# Interface edits in a nanobody against an actinomycete carrier domain-containing protein

Target, a carrier domain-containing protein from Actinomycetes: MSPAELEEILTRVVHPDDPHRRVLLPDEQLDTPLDDLDVDSLSRAEMVAVLGDTYRIDISDEQAAALDTPRAVLEFVSAHATPGGPWA

Starting binder, a 117-residue nanobody (VHH): QLQLVESGGGLVQAGGSLRLSCTASGSAYRMGWFRQGPGKEREFVASIFVKTGYTYYVDSVKGRFTISRDNAKNTLYLQMNSLKSEDTAVYYCAASVEFLGTEPSHWGKGTRVTVSS

Folding the sequences together gives this model.
């Protein structure tokens, strides 16, 4: 998963009613907590559901709690979504 | 250029343990271990993401192998317990210097592990 794909997911869960507002994830925002990027607890839960469906991952409550920055999300999906690839 | 130097390989009896080390000369986003057994293709064993500490293992080693990293020493470890003859291989340290890179960009020369029955 790329940062652009995560931007699309977050944009849809945070701004579902505004097609012109975007969530942006430049490199300097990758370690910013999702709470500080206006991703509230409901939007975060929706993000986790979308990630599980999109990448066919069973995301435990403990794993979901660790997905607290964009970097954590990107690395988690990278590790679980490519079984049998060069890194798995 | 990033250099990776493995150590800790050797001969061990089945059921035994070894710890492999890999010292890195620079920074990476992801580090891991691969292995190549006699007459086989190189295969993934385990990886760790340097910043988050997230780990992933091939199923055949889960519960027996543990990957870890000492940030202060820039050293990657693979603790191998309950070794089996099928674990006999040359073990390679690998790293990606690109964020979310889809494959390792740098490789060590390998360290040999022989598990005797």
């Amino acid at each position: 998963m790329s940062p652009a794909e995560l931007e699309e997911i977050l944009t849809r869960v945070v701004h579902p009613d505004d097609p012109h507002r975007r969530v942006l994830l430049p490199d300097e925002q990758l370690d910013t907590p999702l709470d500080d990027l206006d991703v509230d607890s409901l939007s975060r839960a929706e993000m986790v559901a979308v990630l599980g469906d999109t990448y066919r991952i069973d995301i435990s409550d403990e794993q979901a709690a660790a997905l607290d920055t964009p970097r954590a999300v990107l690395e988690f999906v990278s590790a679980h979504a490519t079984p049998g690839g060069p890194w798995a | 250029q990033l250099q990776l130097v493995e150590s800790g390989g050797g001969l061990v009896q089945a059921g035994g343990s070894l710890r492999l080390s890999c010292t890195a000369s620079g920074s990476a986003y992801r580090m891991g271990w691969f292995r190549q057994g006699p007459g086989k293709e190189r295969e993934f064993v385990a990886s760790i993401f340097v910043k988050t500490g997230y780990t992933y293992y091939v199923d055949s080693v889960k519960g027996r192998f543990t990957i870890s990293r000492d940030n202060a020493k820039n050293t990657l470890y693979l603790q191998m317990n309950s070794l089996k003859s099928e674990d006999t291989a040359v073990y390679y340290c690998a790293a990606s210097v690109e964020f979310l890179g889809t494959e390792p960009s740098h490789w060590g020369k390998g360290t040999r592990v022989t598990v005797s029955s």

The site comprises a helical surface around target R71 to H80 and the C-terminal loop bearing target P86 and W87. The binder's CDR2 and part of CDR3 cover the helix, while framework, CDR1 and other CDR3 residues surround the tryptophan. Numbering is sequential along each chain and follows no antibody scheme.

All structures and changes in binding described here are computed, not measured. Each variant is made from, and compared with, the best design so far, called the template.

## 1. E103F

Binder E103, in CDR3, rests against target P86. There is reason to expect that E103F makes binding weaker. No reliable pose emerges, so the new contacts are unknown. The position may suit a charged, hydrated side chain better than an aromatic ring. The starting design remains the template.

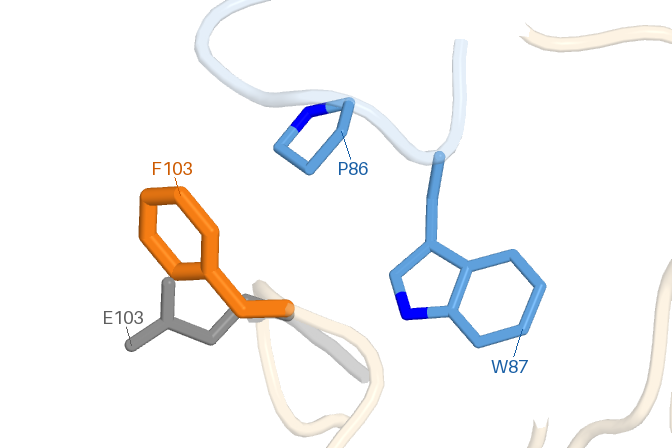
E103F beside target P86 and W87, with the old side chain in gray, the new one in orange and target residues in blue. These views use one predicted model apiece and draw its polar contacts as dashes; the text counts only contacts that most of the models share.

## 2. F99Q

Binder F99, in CDR3, lies against target L30 and L74. As far as binding goes, F99Q is predicted to be detrimental. The variant cannot be placed with confidence, but a polar amide is probably a poor partner for two leucines. F99 is kept.

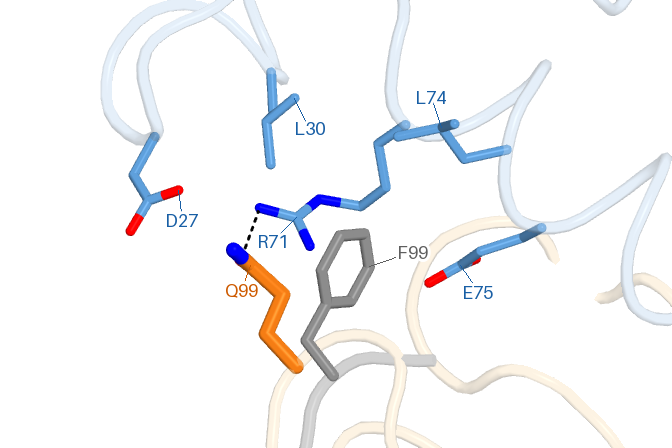
F99Q with target D27, L30, R71, L74 and E75.

## 3. F99V

Valine replaces the same ring, which contacts target L30 and L74. Introduced into the binder, F99V compromises the predicted affinity. The pose is again uncertain. Since both glutamine and valine fall short, the patch seems to need reach as well as nonpolar character.

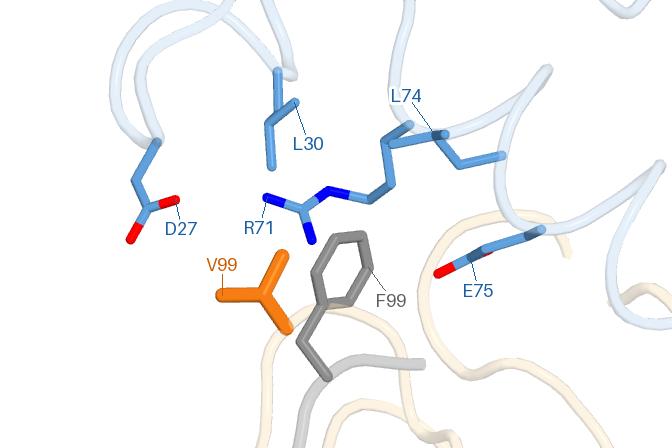
F99V with target D27, L30, R71, L74 and E75.

## 4. T52V/G101R

Binder T52, in CDR2, hydrogen-bonds to target E75, and G101, in CDR3, grazes target W87. Our model suggests that T52V/G101R hinders recognition of the target. No dependable structure results. Valine lacks the bonding hydroxyl and arginine might crowd the tryptophan, but the two effects cannot be separated. Neither edit is kept.

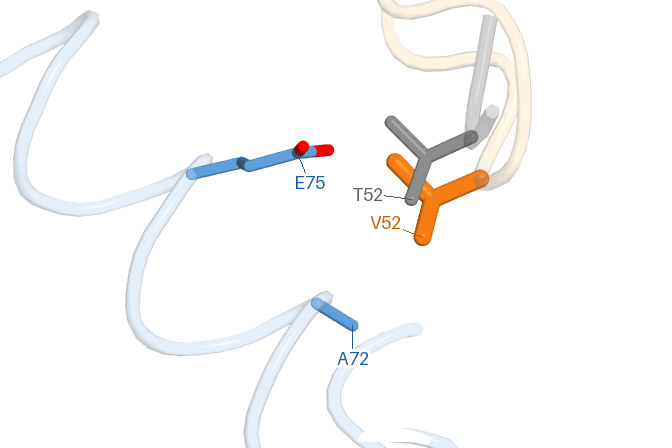
T52V with target A72 and E75.

## 5. S96Q

Binder S96, early in CDR3, touches target W87. The main prediction for S96Q is that it weakens the interaction. Its new contacts cannot be assigned, although glutamine may be too large for the space beside the indole ring. Serine stays.

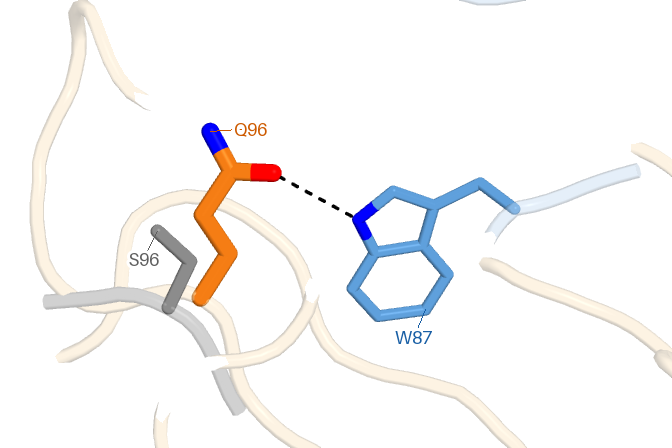
S96Q with target W87.

## 6. G32D

Binder G32, on the strand after CDR1, makes marginal contact with target W87. There is reason to expect that G32D makes binding much weaker. The model settles on no convincing pose. A side chain here plausibly takes room that the tryptophan needs, and burying a carboxylate would add to the cost.

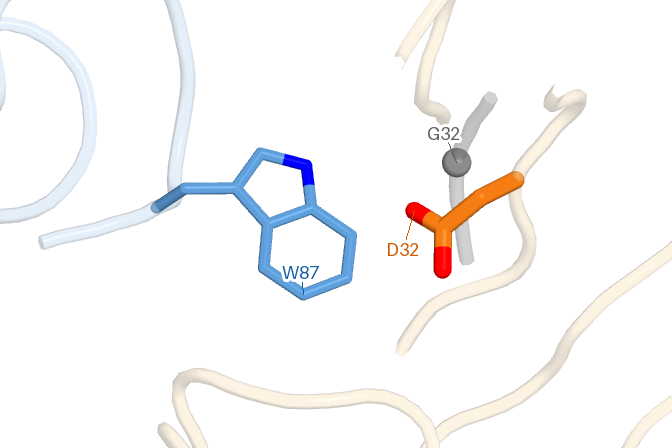
G32D with target W87.

## 7. R30Q

Binder R30, in CDR1, lies against target W87. For target binding, R30Q is computed to be beneficial. Q30 keeps the tryptophan contact, while binder F49 gains target S78 and P86, and binder Y54 gains target E75. Binder F34 and F44 lose target P86 and A88, respectively, and binder K51 is no longer close to the like-charged target R71. A smaller, neutral residue may let the interface settle more favorably. This variant becomes the template.

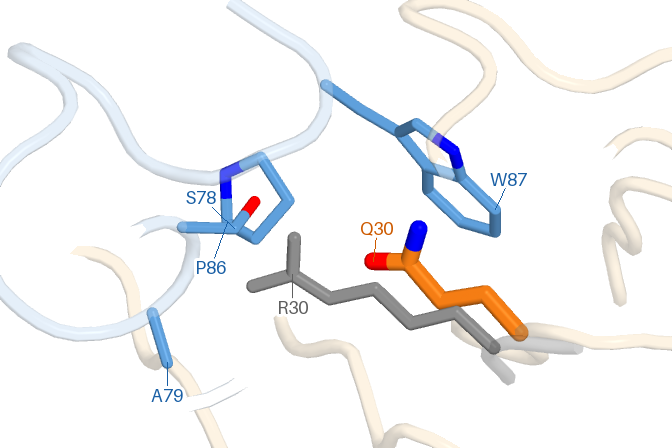
R30Q with target S78, A79, P86 and W87.

## 8. Q30W

Tryptophan replaces binder Q30, which contacts target W87. Introduced into the template, Q30W gives a severely compromised predicted affinity. No trustworthy pose is found. With glutamine ahead of both arginine and tryptophan, space here appears limited, and Q30 is retained.

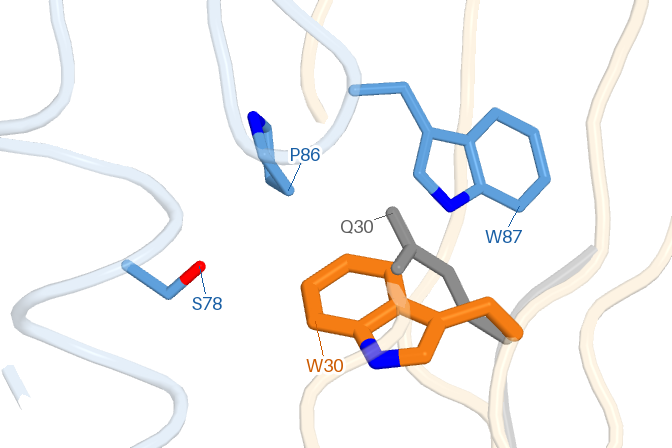
Q30W laid onto the template's pose, with target S78, P86 and W87.

## 9. T55Y

Binder T55, at the end of CDR2, only brushes target A79. Our model suggests that T55Y enhances recognition of the target. Y55 is just as peripheral, so its own contacts do not explain the gain. Elsewhere, binder F44, F49 and T52 pick up target A88, A79 and R71, respectively, while binder F49 loses target P86 and binder A94 loses target W87. The effect may be indirect. T55Y joins R30Q in the template.

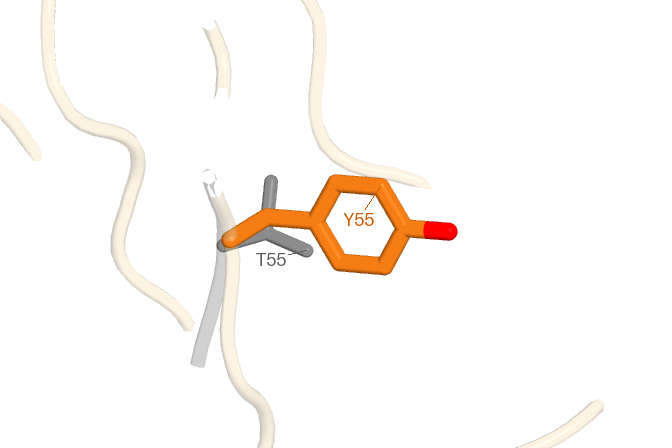
T55Y, with no target residue near enough to be drawn.

## 10. Y54F/F99Y

In the template, binder Y54 contacts target A72, E75 and F76, and binder F99 contacts target L30, R71, L74 and E75. The point to note about Y54F/F99Y is that it greatly weakens the modelled interaction. F54 keeps those partners and adds target A66. Y99 hydrogen-bonds to target E75 but gives up the other three residues. Lost nonpolar packing would fit the earlier results at position 99, although neither edit is isolated. Both are dropped.

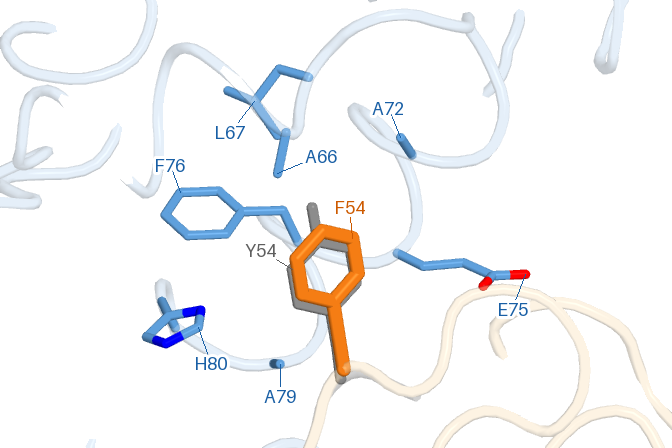
Y54F with target A66, A72, E75, F76 and their neighbors.

## 11. A95W

Binder A95, at the base of CDR3, scarcely reaches target W87. There is reason to expect that A95W makes binding far weaker. The new ring engages W87 no better, and binder T52 shifts its packing from target R71 to E75. These small changes do not account for the loss, which might reflect strain within the binder.

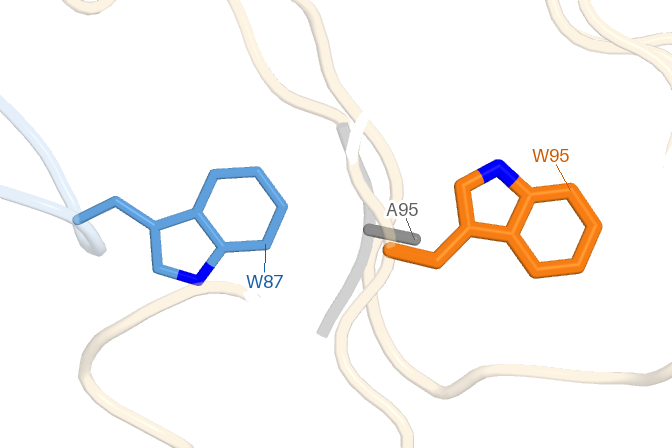
A95W with target W87.

## 12. S96I

Isoleucine replaces binder S96, which borders target W87. As far as predicted binding goes, S96I is strongly detrimental. I96 still touches W87, and binder Q30 gains a hydrogen bond to it, but binder F44, T52 and Y56 lose target A88, A72 and A79, respectively. As with glutamine, added bulk may disturb how the target is seated. Serine again stays.

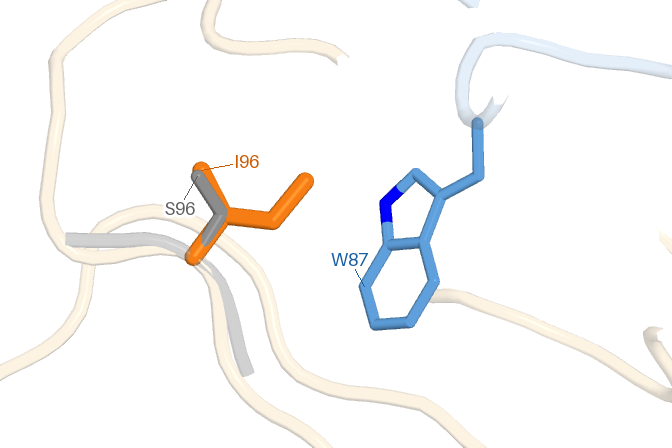
S96I with target W87.

## 13. L100I

Binder L100, in CDR3, sits against target L74 and E75. Once introduced, L100I sharply lowers the computed affinity. I100 only skims target M1 and L74. Among other shifts, binder K51 gains a salt bridge to target D31 and binder Y56 loses target W87. Branching nearer the backbone probably stops the side chain from fitting the helix as leucine does. The template is unchanged.

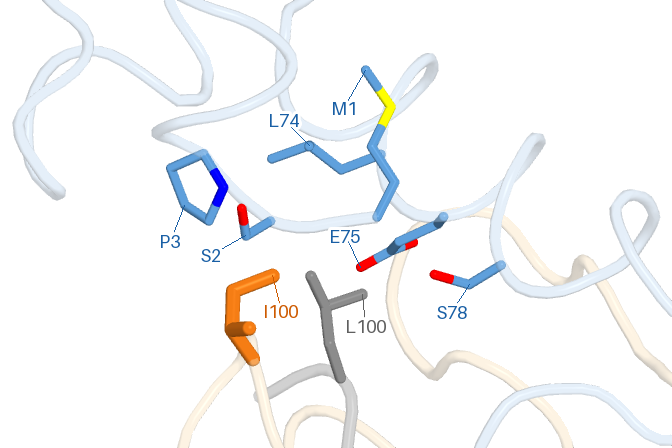
L100I with target M1, L74, E75, S78 and their neighbors.

## 14. Y54I/G101A

Binder Y54 contacts target A72, E75 and F76, and the backbone of binder G101 hydrogen-bonds to target W87 in this template. Our model suggests that Y54I/G101A enhances recognition. Both positions keep these contacts. Binder K51 forms a salt bridge with target D31, binder F44 trades target A88 for P86, and binder F49 loses target S78 and A79. Isoleucine may fit the helix more snugly and alanine may stiffen CDR3, but this variant cannot apportion credit. Both edits enter the template.

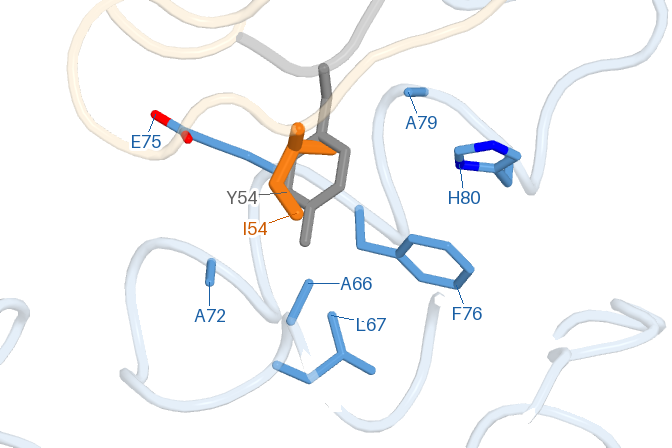
Y54I with target A72, E75, F76 and their neighbors.

## 15. S47M

Binder S47, just before CDR2, touches target W87. What matters about S47M is that it is expected to weaken the interaction. M47 retains W87 and adds target P86, so lost contact is not the explanation. The longer side chain may crowd the target loop. Serine is kept.

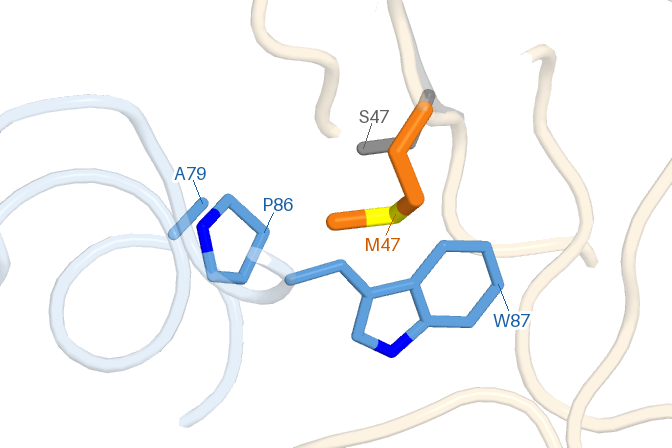
S47M with target A79, P86 and W87.

## 16. G32R

Arginine replaces binder G32, which lies just within reach of target W87. There is reason to expect that G32R makes binding much weaker. The pose shifts: R32 hydrogen-bonds to the backbone of target P83, binder F34 and F44 meet target G84, and binder Q30 and S47 lose W87. Because both charges fare badly here, the likeliest problem is side-chain volume. Glycine stays.

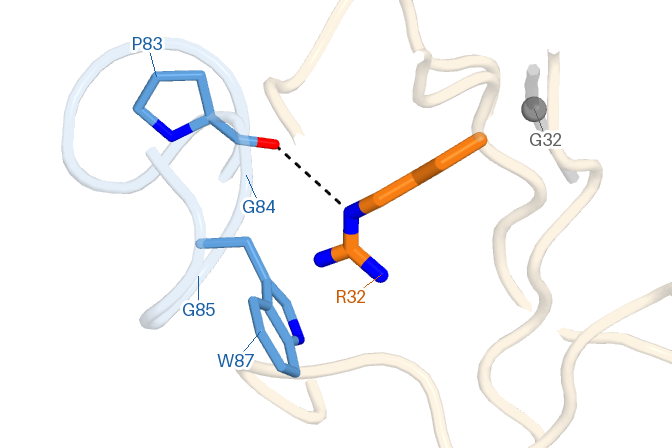
G32R with target P83, G84, G85 and W87.

## 17. I54Y

Binder I54, against target A72, E75 and F76, reverts to tyrosine while A101 remains. For target binding, I54Y is predicted to be highly detrimental. Tyrosine touches the same three residues, but binder F44, K51 and T52 lose packing with target P86, D31 and R71, respectively, despite gains at binder F49 and A94. This comparison isolates position 54 and supports isoleucine as a source of the gain in variant 14, perhaps because the larger ring alters how the binder sits. I54 is retained.

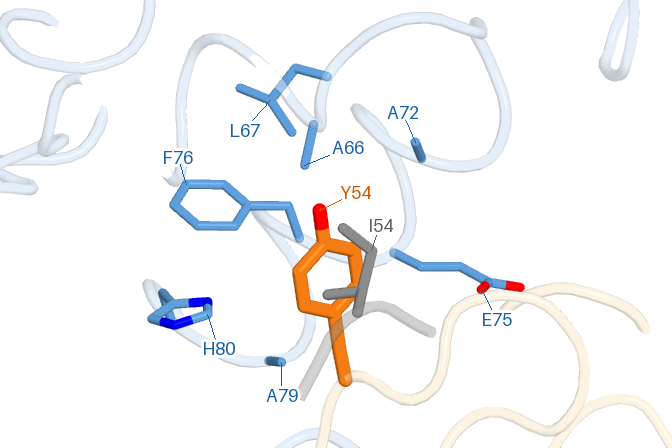
I54Y with target A72, E75, F76 and their neighbors.

## 18. I54T/Y56Q

Binder I54 covers target A72, E75 and F76. Binder Y56 spans target A79, H80 and G84 to P86, and hydrogen-bonds to the G85 backbone. The main prediction for I54T/Y56Q is that it greatly weakens the interaction. T54 keeps only E75, while Q56 contacts A79 and P86 and hydrogen-bonds to the A79 backbone. Both edits shed nonpolar surface, so either or both could be responsible. Neither is kept.

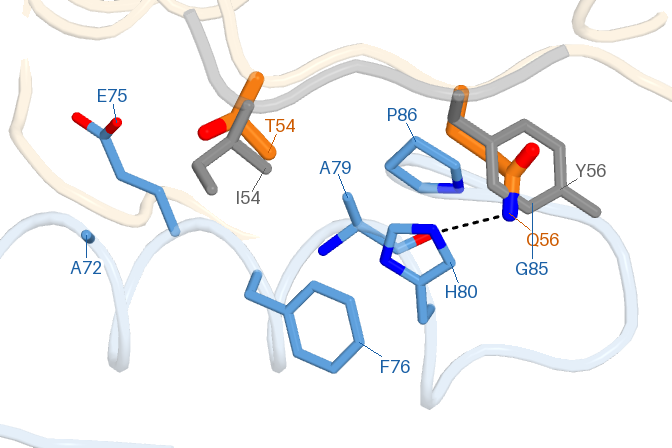
I54T/Y56Q with target A72, E75, F76, A79, H80, G85 and P86.

## Final design

Variant 14 is the best overall. It carries R30Q/Y54I/T55Y/G101A, has a confidently modelled interface, and is predicted to bind far better than the starting design.

Final sequence: QLQLVESGGGLVQAGGSLRLSCTASGSAYQMGWFRQGPGKEREFVASIFVKTGIYYYVDSVKGRFTISRDNAKNTLYLQMNSLKSEDTAVYYCAASVEFLATEPSHWGKGTRVTVSS

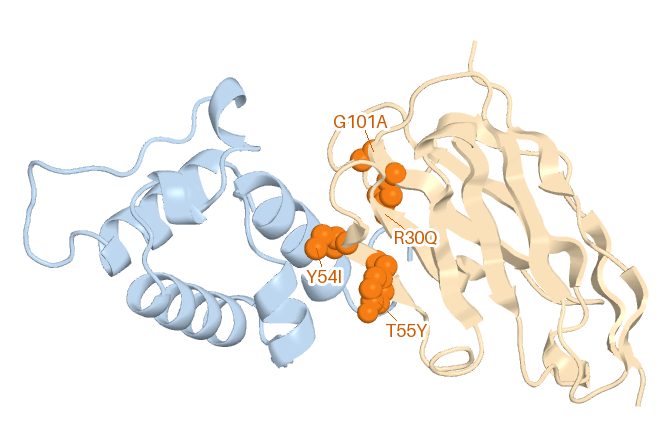
The final complex, with the target in pale blue, the binder in pale orange and side chains that differ from the start as orange spheres.

## What the target wants from a binder

The predictions favor a roomy pocket for target W87, lined by binder Q30, F34, F44, S47 and P104, with a backbone hydrogen bond from A101. Glutamine is preferred to larger residues at binder position 30, and G32, S47, A95 and S96 are best left small, since every enlargement tried lowers predicted binding.

Along the target helix, they favor nonpolar side chains of particular shape: binder I54 against target A72, E75 and F76, and binder F99 and L100 around target L74. Binder Y56 links the helix to the C-terminal loop and binder T52 hydrogen-bonds to target E75, although neither is edited alone. Binder K51 pairs with target D31 but lies near the like-charged R71. Tyrosine is favored over threonine at binder position 55, for no evident contact reason.

The predictions argue against filling the tryptophan pocket, placing polar or smaller residues at binder position 99, swapping L100 for isoleucine, returning tyrosine to position 54, and replacing E103 with phenylalanine.